# Changing an antibody Fv against Atlauavirus glutaredoxin

The target is glutaredoxin from Atlauavirus: MYTLYSKLNCSHCKAIENVFDLKNIPYTKKTLGLDFTKVEFMEQFGRTTFPRVVSNEGVVLGGASETVKILKEQGIL

The starting Fv, numbered sequentially along each chain, is: VH: QVQLVQSGAEVKKPGASVKVSCKVSGYTLSDYNIHWVRQAPGKGLEWMGGFFDFGEGPIYAQKFQGRVTMTEDTSTDTAYMELSSLRSEDTAVYYCATFTGNDYSDDDDAPWGQGTLVTVSS VL: QSVVTQPPSVSAAPGQKVTISCSGSSSDMEYLLISWYQQLPGTAPKLLIYDNNKRPSGIPDRFSGSKSGTSATLGITGLQTGDEADYYCGTLDILEDKHVFGGGTKLTVL

Folding the sequences together gives this model.
């Protein structure tokens, strides 16, 4: 199960969420300003961008492009 | 209702630069990722670049890399696109646009500006 | 490279149904979100459909979107003369971090 760190009005966030839904990949979505603050995001990930995808084991996959690449390598996409 | 209001038409000579403005009203600029799309007379839509929720600045389409600069001024809620070294082929209507709705208000409209005609003539 | 292709024109009589296709050359199209835009003569494009099949507020339900495999379709029923416009599909190419548009389809209502 993945955790998707997202924000509102975010095209890549919507795109990767669609990938997870399409492939029935279990995930939890957390949204900036609802589930965490920008300070908490920076403490966890440093200066970086949205989205961030984290595996159940705590491994950061990266953003939407990096996650799609990983899913393709795994044969899921 | 969010609206994108662009600056007026411009006539330029080859080799000049143009800077088009796009003012966000109704909501603040920081709620949106502004993109720029152009349309030459009788042609289709061509994405030039814009802002995403990653990286520190805009991403430019390869065709315009080195000639385009996109900036934002949050104090005036205005986005800008500057295209340099103009050629006659740059004659087009230039649009600012959003590609996501406003998730904050259940408003799923993704507005476009009214367009700015830039004519490059010798 | 993801390239989306549209027919250059379609036509139908008032009251009829028409469909406009948006075809990708890559299996990546399967997971991409497709938007559709209407451009009436002399005006800016206007969003008709987002996220493959959702309508913004104010868009009548005679406009519909669907997607299957590498092809997306805009459907328009109950055609009106005011529907004469250019129609574009567009998408975010996730891997290349860019927006792409189809070449546009001119709809004529005869």
């Amino acid at each position: 199960m993945y955790t998707l760190y997202s924000k509102l009005n975010c095209s890549h966030c919507k795109a990767i969420e669609n990938v997870f839904d399409l492939k029935n990949i279990p995930y939890t979505k957390k949204t900036l300003g609802l589930d965490f603050t920008k300070v908490e995001f920076m403490e966890q990930f440093g200066r970086t961008t949205f989205p961030r995808v984290v595996s159940n084991e705590g491994v950061v996959l990266g953003g939407a492009s990096e996650t799609v690449k990983i899913l393709k390598e795994q044969g899921i996409l | 209702q969010v609206q994108l209001v662009q600056s007026g038409a411009e006539v330029k000579k080859p080799g000049a630069s143009v800077k088009v403005s796009c003012k966000v009203s109704g909501y603040t600029l920081s709620d949106y990722n502004i993109h720029w799309v152009r349309q030459a007379p009788g042609k289709g839509l061509e994405w030039m670049g814009g802002f995403f929720d990653f990286g520190e600045g805009p991403i430019y389409a390869q065709k315009f890399q080195g000639r385009v600069t996109m900036t934002e001024d949050t104090s005036t809620d205005t986005a800008y696109m500057e295209l340099s070294s103009l050629r006659s082929e740059d004659t087009a209507v230039y649009y600012c646009a959003t590609f996501t709705g406003n998730d904050y208000s259940d408003d799923d409209d993704a507005p476009w500006g009214q367009g700015t005609l830039v004519t490059v003539s010798s | 490279q993801s390239v989306v292709t549209q027919p250059p024109s379609v036509s139908a009589a008032p009251g009829q149904k028409v469909t406009i296709s948006c075809s990708g050359s890559s299996s990546d199209m399967e997971y991409l979100l497709i938007s559709w835009y209407q451009q009436l003569p002399g005006t800016a494009p206007k969003l008709l459909i987002y996220d493959n099949n959702k309508r913004p507020s104010g868009i009548p339900d005679r406009f519909s979107g669907s997607k299957s495999g590498t092809s997306a379709t805009l459907g328009i029923t109950g055609l009106q003369t005011g529907d004469e416009a250019d129609y574009y599909c567009g998408t975010l190419d996730i891997l290349e971090d860019k927006h792409v548009f189809g070449g546009g389809t001119k709809l004529t209502v005869l």

All structures and outcomes here come from computation, not from experiment.

## Mutant 1

Could D to F at heavy-chain position 53 boost binding? No, predicted binding drops sharply. In the parent, this CDR-H2 aspartate forms a salt bridge with target K7, rests against C10 and makes a backbone hydrogen bond with F50. Phenylalanine gives up all three to lie against target H12 and T49, apparently a poor exchange. The starting design remains the parent.

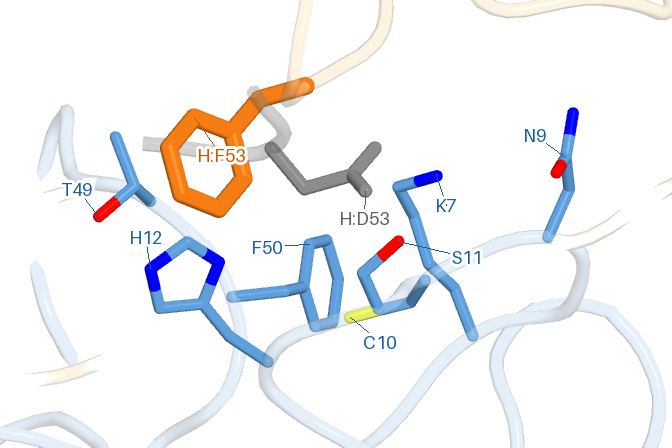
D to F at heavy-chain position 53, with the old side chain gray, the new one orange and target residues, including K7, H12 and T49, blue. Each close-up shows one of several predicted models, with close polar atoms joined by dashes; the text counts only contacts that most of the models share.

## Mutant 2

Is binding diminished by G to V at heavy-chain position 101 plus L to F at light-chain position 95? No, it is predicted to improve, and this becomes the parent. In CDR-L3, leucine touched target V68 and K69, while phenylalanine covers V68, K72 and L77. The CDR-H3 valine only grazes target N9 and K14. The ring's broader nonpolar contact is a plausible cause, but neither change is tested alone.

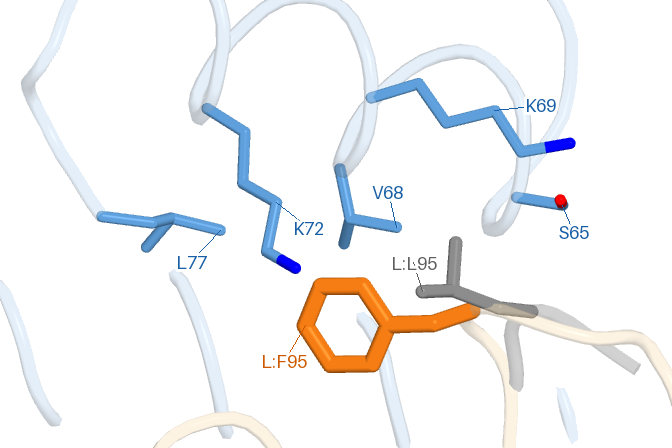
L to F at light-chain position 95, with target V68, K69, K72 and L77.

## Mutant 3

I need a binder at least as good as the parent. Does combining D to I at heavy-chain position 53, G to N at heavy-chain position 55 and F to Y at light-chain position 95 clear that bar? No, it is predicted to fall far short. Isoleucine touches target K7 and C10 but cannot make the hydrogen bond this parent's aspartate forms with the S11 backbone. Tyrosine loses target L77, and the CDR-H2 asparagine hardly meets T49.

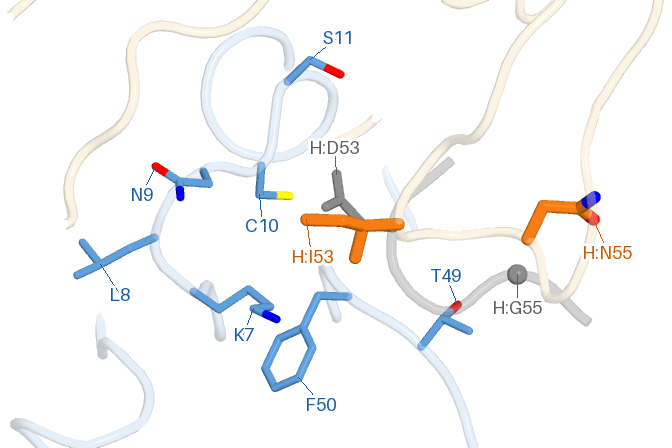
D to I and G to N at heavy-chain positions 53 and 55, with target K7, C10, S11 and T49.

## Mutant 4

Should I expect D to E at heavy-chain position 103 to leave binding intact, or alter it? Predicted binding stays about level, and the parent is kept. The CDR-H3 aspartate's salt bridge with target K14 gives way to faint contact with N9 and K14, which suggests that this bridge adds little.

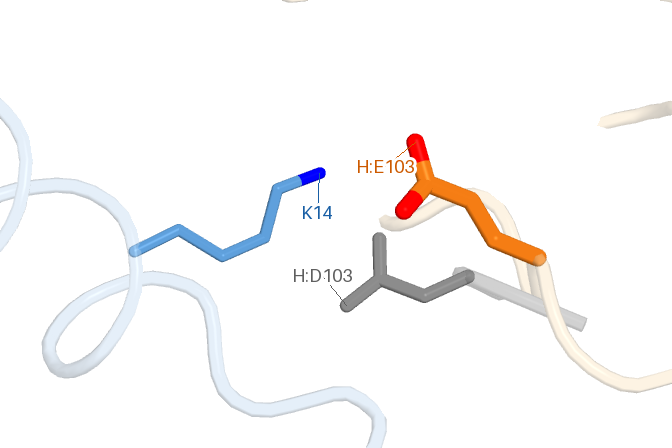
D to E at heavy-chain position 103, with target K14.

## Mutant 5

With I to Y at light-chain position 94, would the binder lose its grip? Yes, its modelled grip loosens greatly. The CDR-L3 isoleucine sits against target A15, and its backbone hydrogen-bonds to S65. Tyrosine spreads over target H12, A15, A64 and S65 without that bond, and light-chain Y31 loses its bond to target N18. The ring may be too bulky here.

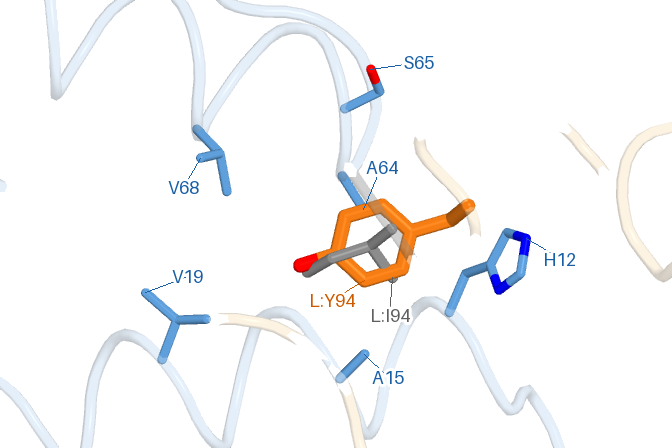
I to Y at light-chain position 94, with target H12, A15, A64 and S65.

## Mutant 6

Do Y to L at light-chain position 31 and L to Y at light-chain position 33 raise affinity? No, predicted affinity falls. Both sit in CDR-L1. Position 31 keeps target N18 and K23 but trades L77 for V19 and L22, while position 33 still meets K14 and N18. Light-chain F95 also leaves target L77, so uncovering that leucine may contribute.

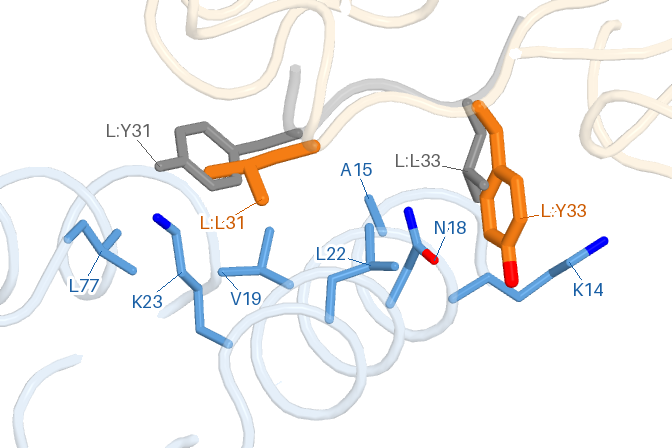
Y to L and L to Y at light-chain positions 31 and 33, with target K14, N18, K23 and L77.

## Mutant 7

Could D to E at light-chain position 28 and L to H at light-chain position 92 strengthen binding? No, they are expected to weaken it. The CDR-L1 glutamate preserves the salt bridge with target K72. In CDR-L3, leucine lay against target S11 and H12, whereas the more polar histidine keeps only S11, which may be part of the cost.

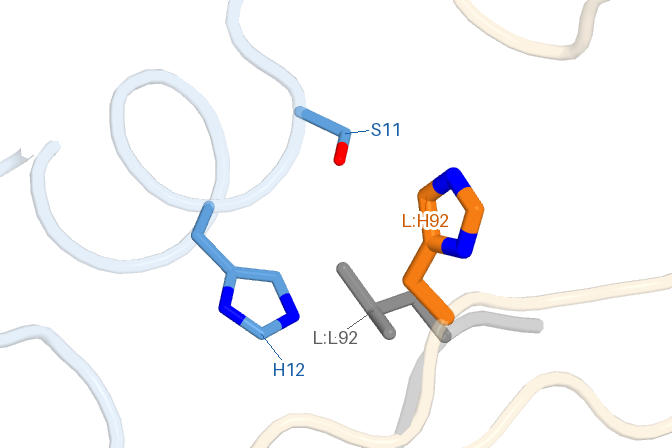
L to H at light-chain position 92, with target S11 and H12.

## Mutant 8

Is binding diminished by I to Q at light-chain position 94? Yes, severely, in the prediction. Glutamine keeps target A15 but hydrogen-bonds to S11 and H12 instead of S65, and heavy-chain T100 loses contacts with target N9 and S11. Together with the tyrosine result, this suggests that position 94 suits a compact, nonpolar side chain.

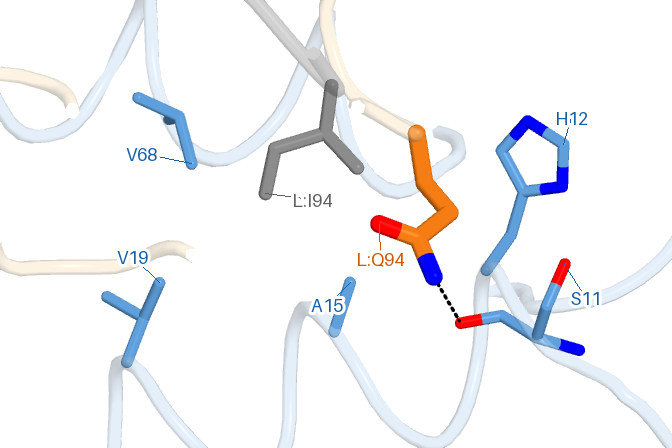
I to Q at light-chain position 94, with target S11, H12 and A15.

## Mutant 9

Does a mutant with G to L at heavy-chain position 55, Y to H at light-chain position 31 and F to E at light-chain position 95 match the parent? No, its computed binding is far weaker. Leucine only brushes target T49. Histidine swaps target K23 and L77 for V19, and glutamate gains a salt bridge with K72 but also leaves L77. An extra charge pair may be poor compensation for lost aromatic packing.

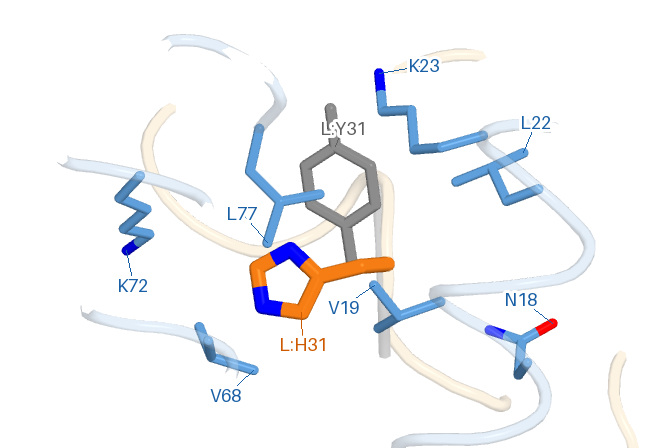
Y to H at light-chain position 31, with target N18, V19, K23 and L77.

## Mutant 10

Should I expect Y to W at heavy-chain position 104 and L to I at light-chain position 33 to leave binding intact? No, predicted binding worsens. The CDR-H3 tyrosine touched target L8, while tryptophan reaches K38, F41, M42 and F50 and bonds to the T48 backbone. Isoleucine trades target N18 for A15. The whole binder shifts, and light-chain D28 loses its salt bridge with target K72, so the local gains seem to carry distant costs.

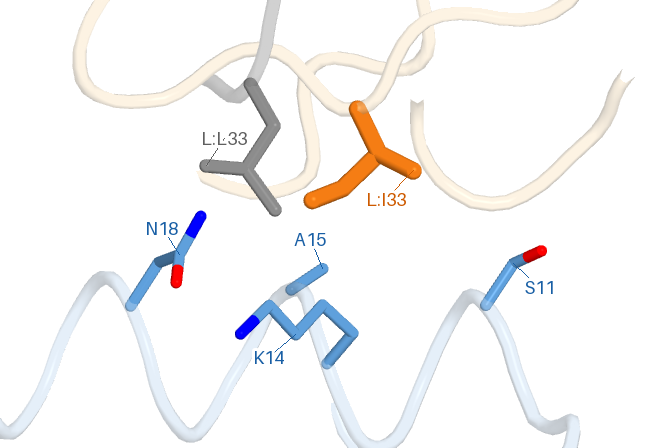
L to I at light-chain position 33, with target K14, A15 and N18.

## Mutant 11

Would L to P at light-chain position 33 loosen the binder's grip? Yes, the predicted loss is large. Leucine lay against target K14 and N18, but the mutant cannot be placed reliably on the target, so its contacts are unknown. Proline restricts the backbone and might distort CDR-L1.

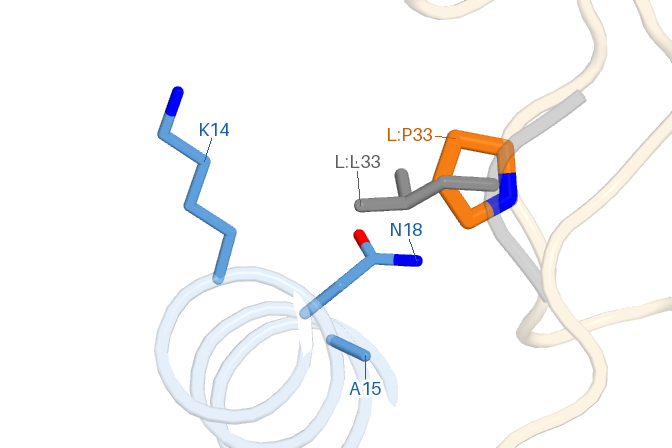
L to P at light-chain position 33, with target K14, A15 and N18.

## Mutant 12

Do three light-chain changes, L to F at position 33, D to S at position 51 and L to E at position 92, raise affinity? No, computed affinity falls steeply. Phenylalanine retains target K14 and N18, but the CDR-L2 serine loses aspartate's salt bridge with K14. Glutamate hydrogen-bonds to target S11 and H12, though putting a charge in leucine's place may cost more than those bonds return.

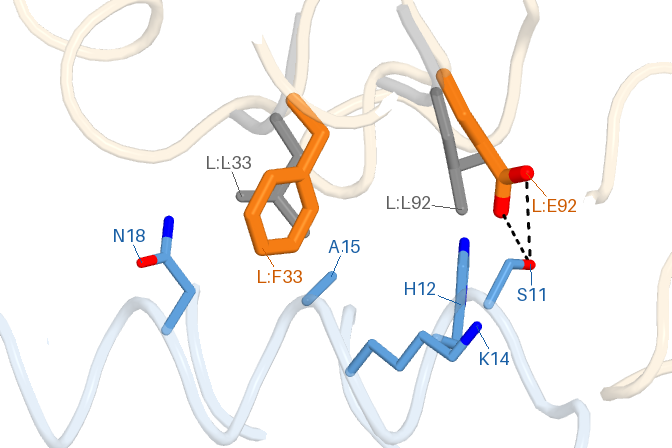
L to F and L to E at light-chain positions 33 and 92, with target S11, H12, K14 and N18.

## Mutant 13

Could D to L at heavy-chain position 53, T to L at heavy-chain position 100 and Y to M at light-chain position 50 boost binding? No, modelled binding declines. Position 53 loses target C10 and S11 and merely skims K7. The CDR-H3 leucine keeps target N9 and C10 but has no hydroxyl to offer S11. The framework methionine gives up a marginal contact with target K14.

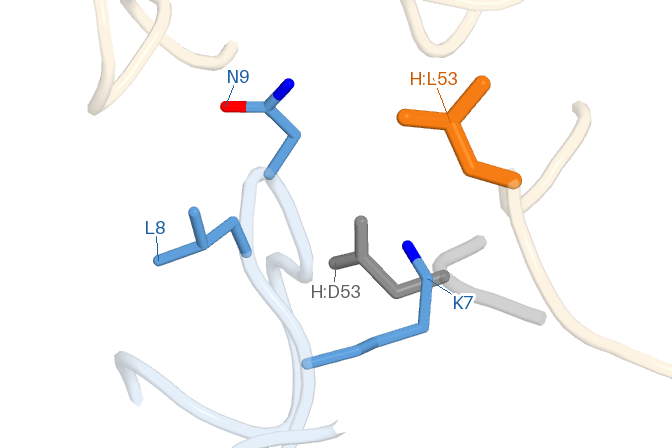
D to L at heavy-chain position 53, with the old binder laid onto the new pose beside target K7, L8 and N9.

## Mutant 14

Is binding diminished by G to A at heavy-chain position 55? No, predicted binding is enhanced, and this becomes the parent. Both residues scarcely reach target T49, so direct contact does not explain the gain. Neighbouring heavy-chain F54 acquires a backbone hydrogen bond with target F50, so alanine may steady CDR-H2. The larger asparagine and leucine came only with other changes, leaving their own effects unknown.

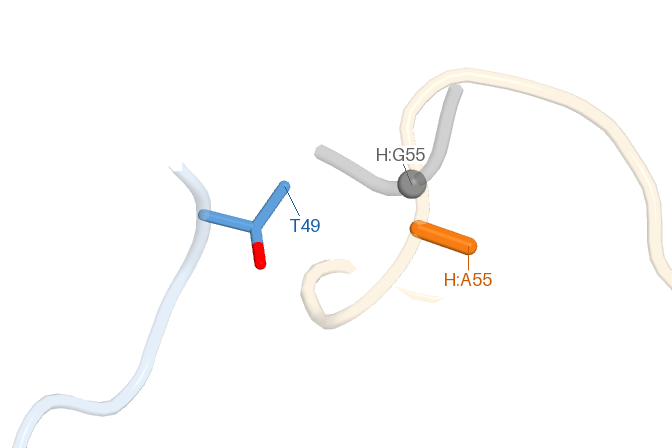
G to A at heavy-chain position 55, with target T49.

## Mutant 15

Does D to F at heavy-chain position 53 with Y to F at light-chain position 31 clear the bar set by the new parent? No, it is predicted to fall short. Position 31 keeps target N18, K23 and L77 without its hydroxyl. Position 53 still touches target K7 but loses the salt bridge, the C10 contact and the backbone bond with F50. Given mutant 1, that change is the likelier cause.

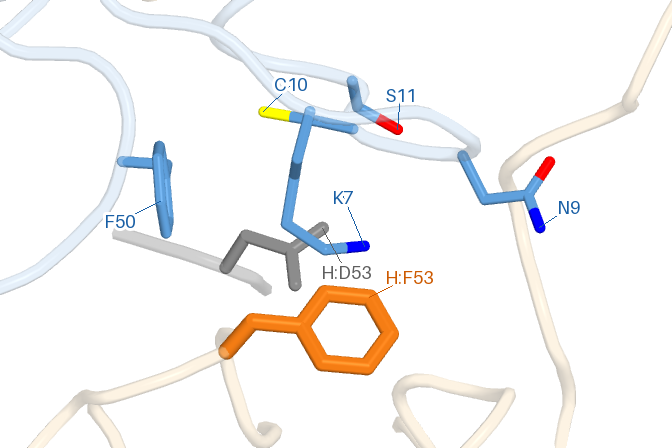
D to F at heavy-chain position 53, with target K7, C10 and F50.

## Mutant 16

Should I expect D to L at heavy-chain position 53 and D to Y at light-chain position 28 to alter binding? Yes, predicted binding is much worse. Leucine stays against target K7 and tyrosine hydrogen-bonds to target K72, but neither can pair with a lysine's charge, so two salt bridges disappear. Heavy-chain positions 53 and 54 also lose their backbone bonds with target F50.

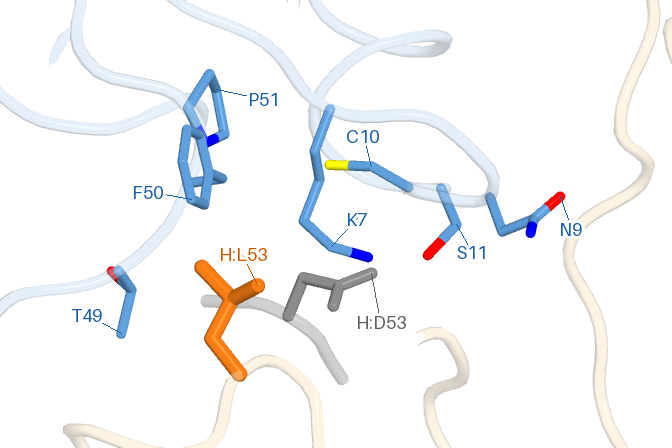
D to L at heavy-chain position 53, with target K7, C10, T49 and F50.

## Mutant 17

With three heavy-chain changes, Y to F at position 32, F to D at position 52 and V to I at position 101, would the binder lose its grip? No, its modelled grip tightens, and all three are kept. The CDR-H1 phenylalanine just reaches target N9, the CDR-H2 aspartate gives up packing against H12, and the CDR-H3 isoleucine loses a backbone bond to K14. These contacts do not explain the gain, which may be indirect. Heavy-chain F54 loses its backbone bonds but moves its packing from target H12 to F50, heavy-chain T100 bonds to target S11 again, and light-chain I94 reaches target V68.

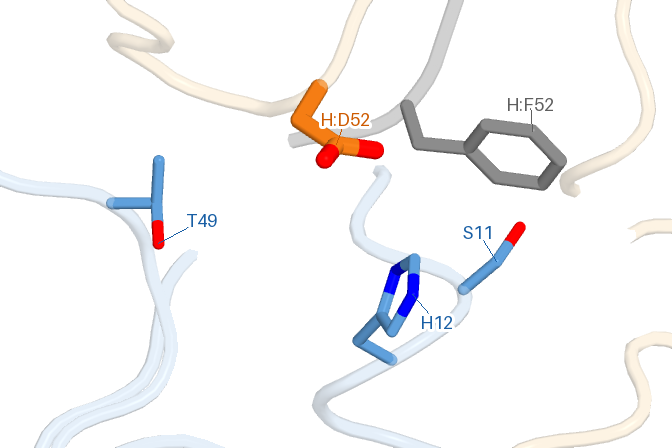
F to D at heavy-chain position 52, with target S11, H12 and T49.

## What this target wants from a binder

Mutant 17 is the best design, predicted to bind far better than the start. It carries heavy-chain F32, D52, A55 and I101, and light-chain F95.

Its sequence is: VH: QVQLVQSGAEVKKPGASVKVSCKVSGYTLSDFNIHWVRQAPGKGLEWMGGFDDFAEGPIYAQKFQGRVTMTEDTSTDTAYMELSSLRSEDTAVYYCATFTINDYSDDDDAPWGQGTLVTVSS VL: QSVVTQPPSVSAAPGQKVTISCSGSSSDMEYLLISWYQQLPGTAPKLLIYDNNKRPSGIPDRFSGSKSGTSATLGITGLQTGDEADYYCGTLDIFEDKHVFGGGTKLTVL

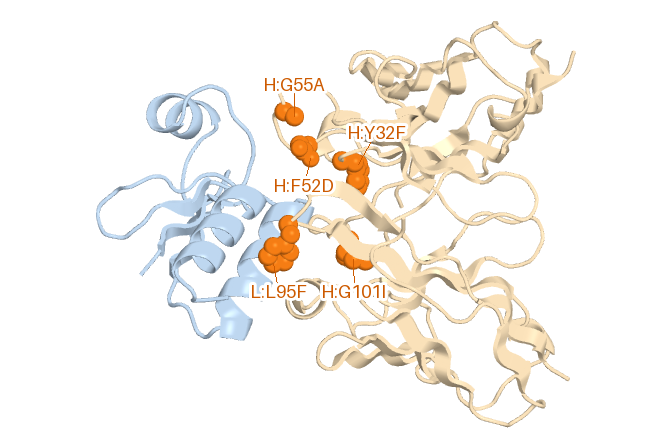
The final complex, with the target pale blue, the binder pale orange and side chains that differ from the start as orange spheres.

In the heavy chain, the predictions favor aspartate at position 53, pairing with target K7 and the F50 backbone, and a small alanine at position 55. Every mutant that replaces D53 with a hydrophobic residue fares worse. Heavy-chain T100, N102, D103 and Y104 supply hydrogen bonds and packing around target L8, N9 and S11, and position 103 tolerates glutamate.

In the light chain, they favor aliphatic side chains against the target helix that carries S11 to N18: isoleucine at position 94 and leucines at 33 and 92. They also favor aromatic rings at light-chain positions 31 and 95 to cover target L77, and an acid at 28 for target K72. Of these, only positions 33 and 94 are tested alone, so the rest are less certain.

The predictions argue against bulky or polar residues at light-chain position 94, proline at light-chain position 33, and removing the acids that face target K7 and K72. New contacts are no guarantee of better predicted binding when they displace these.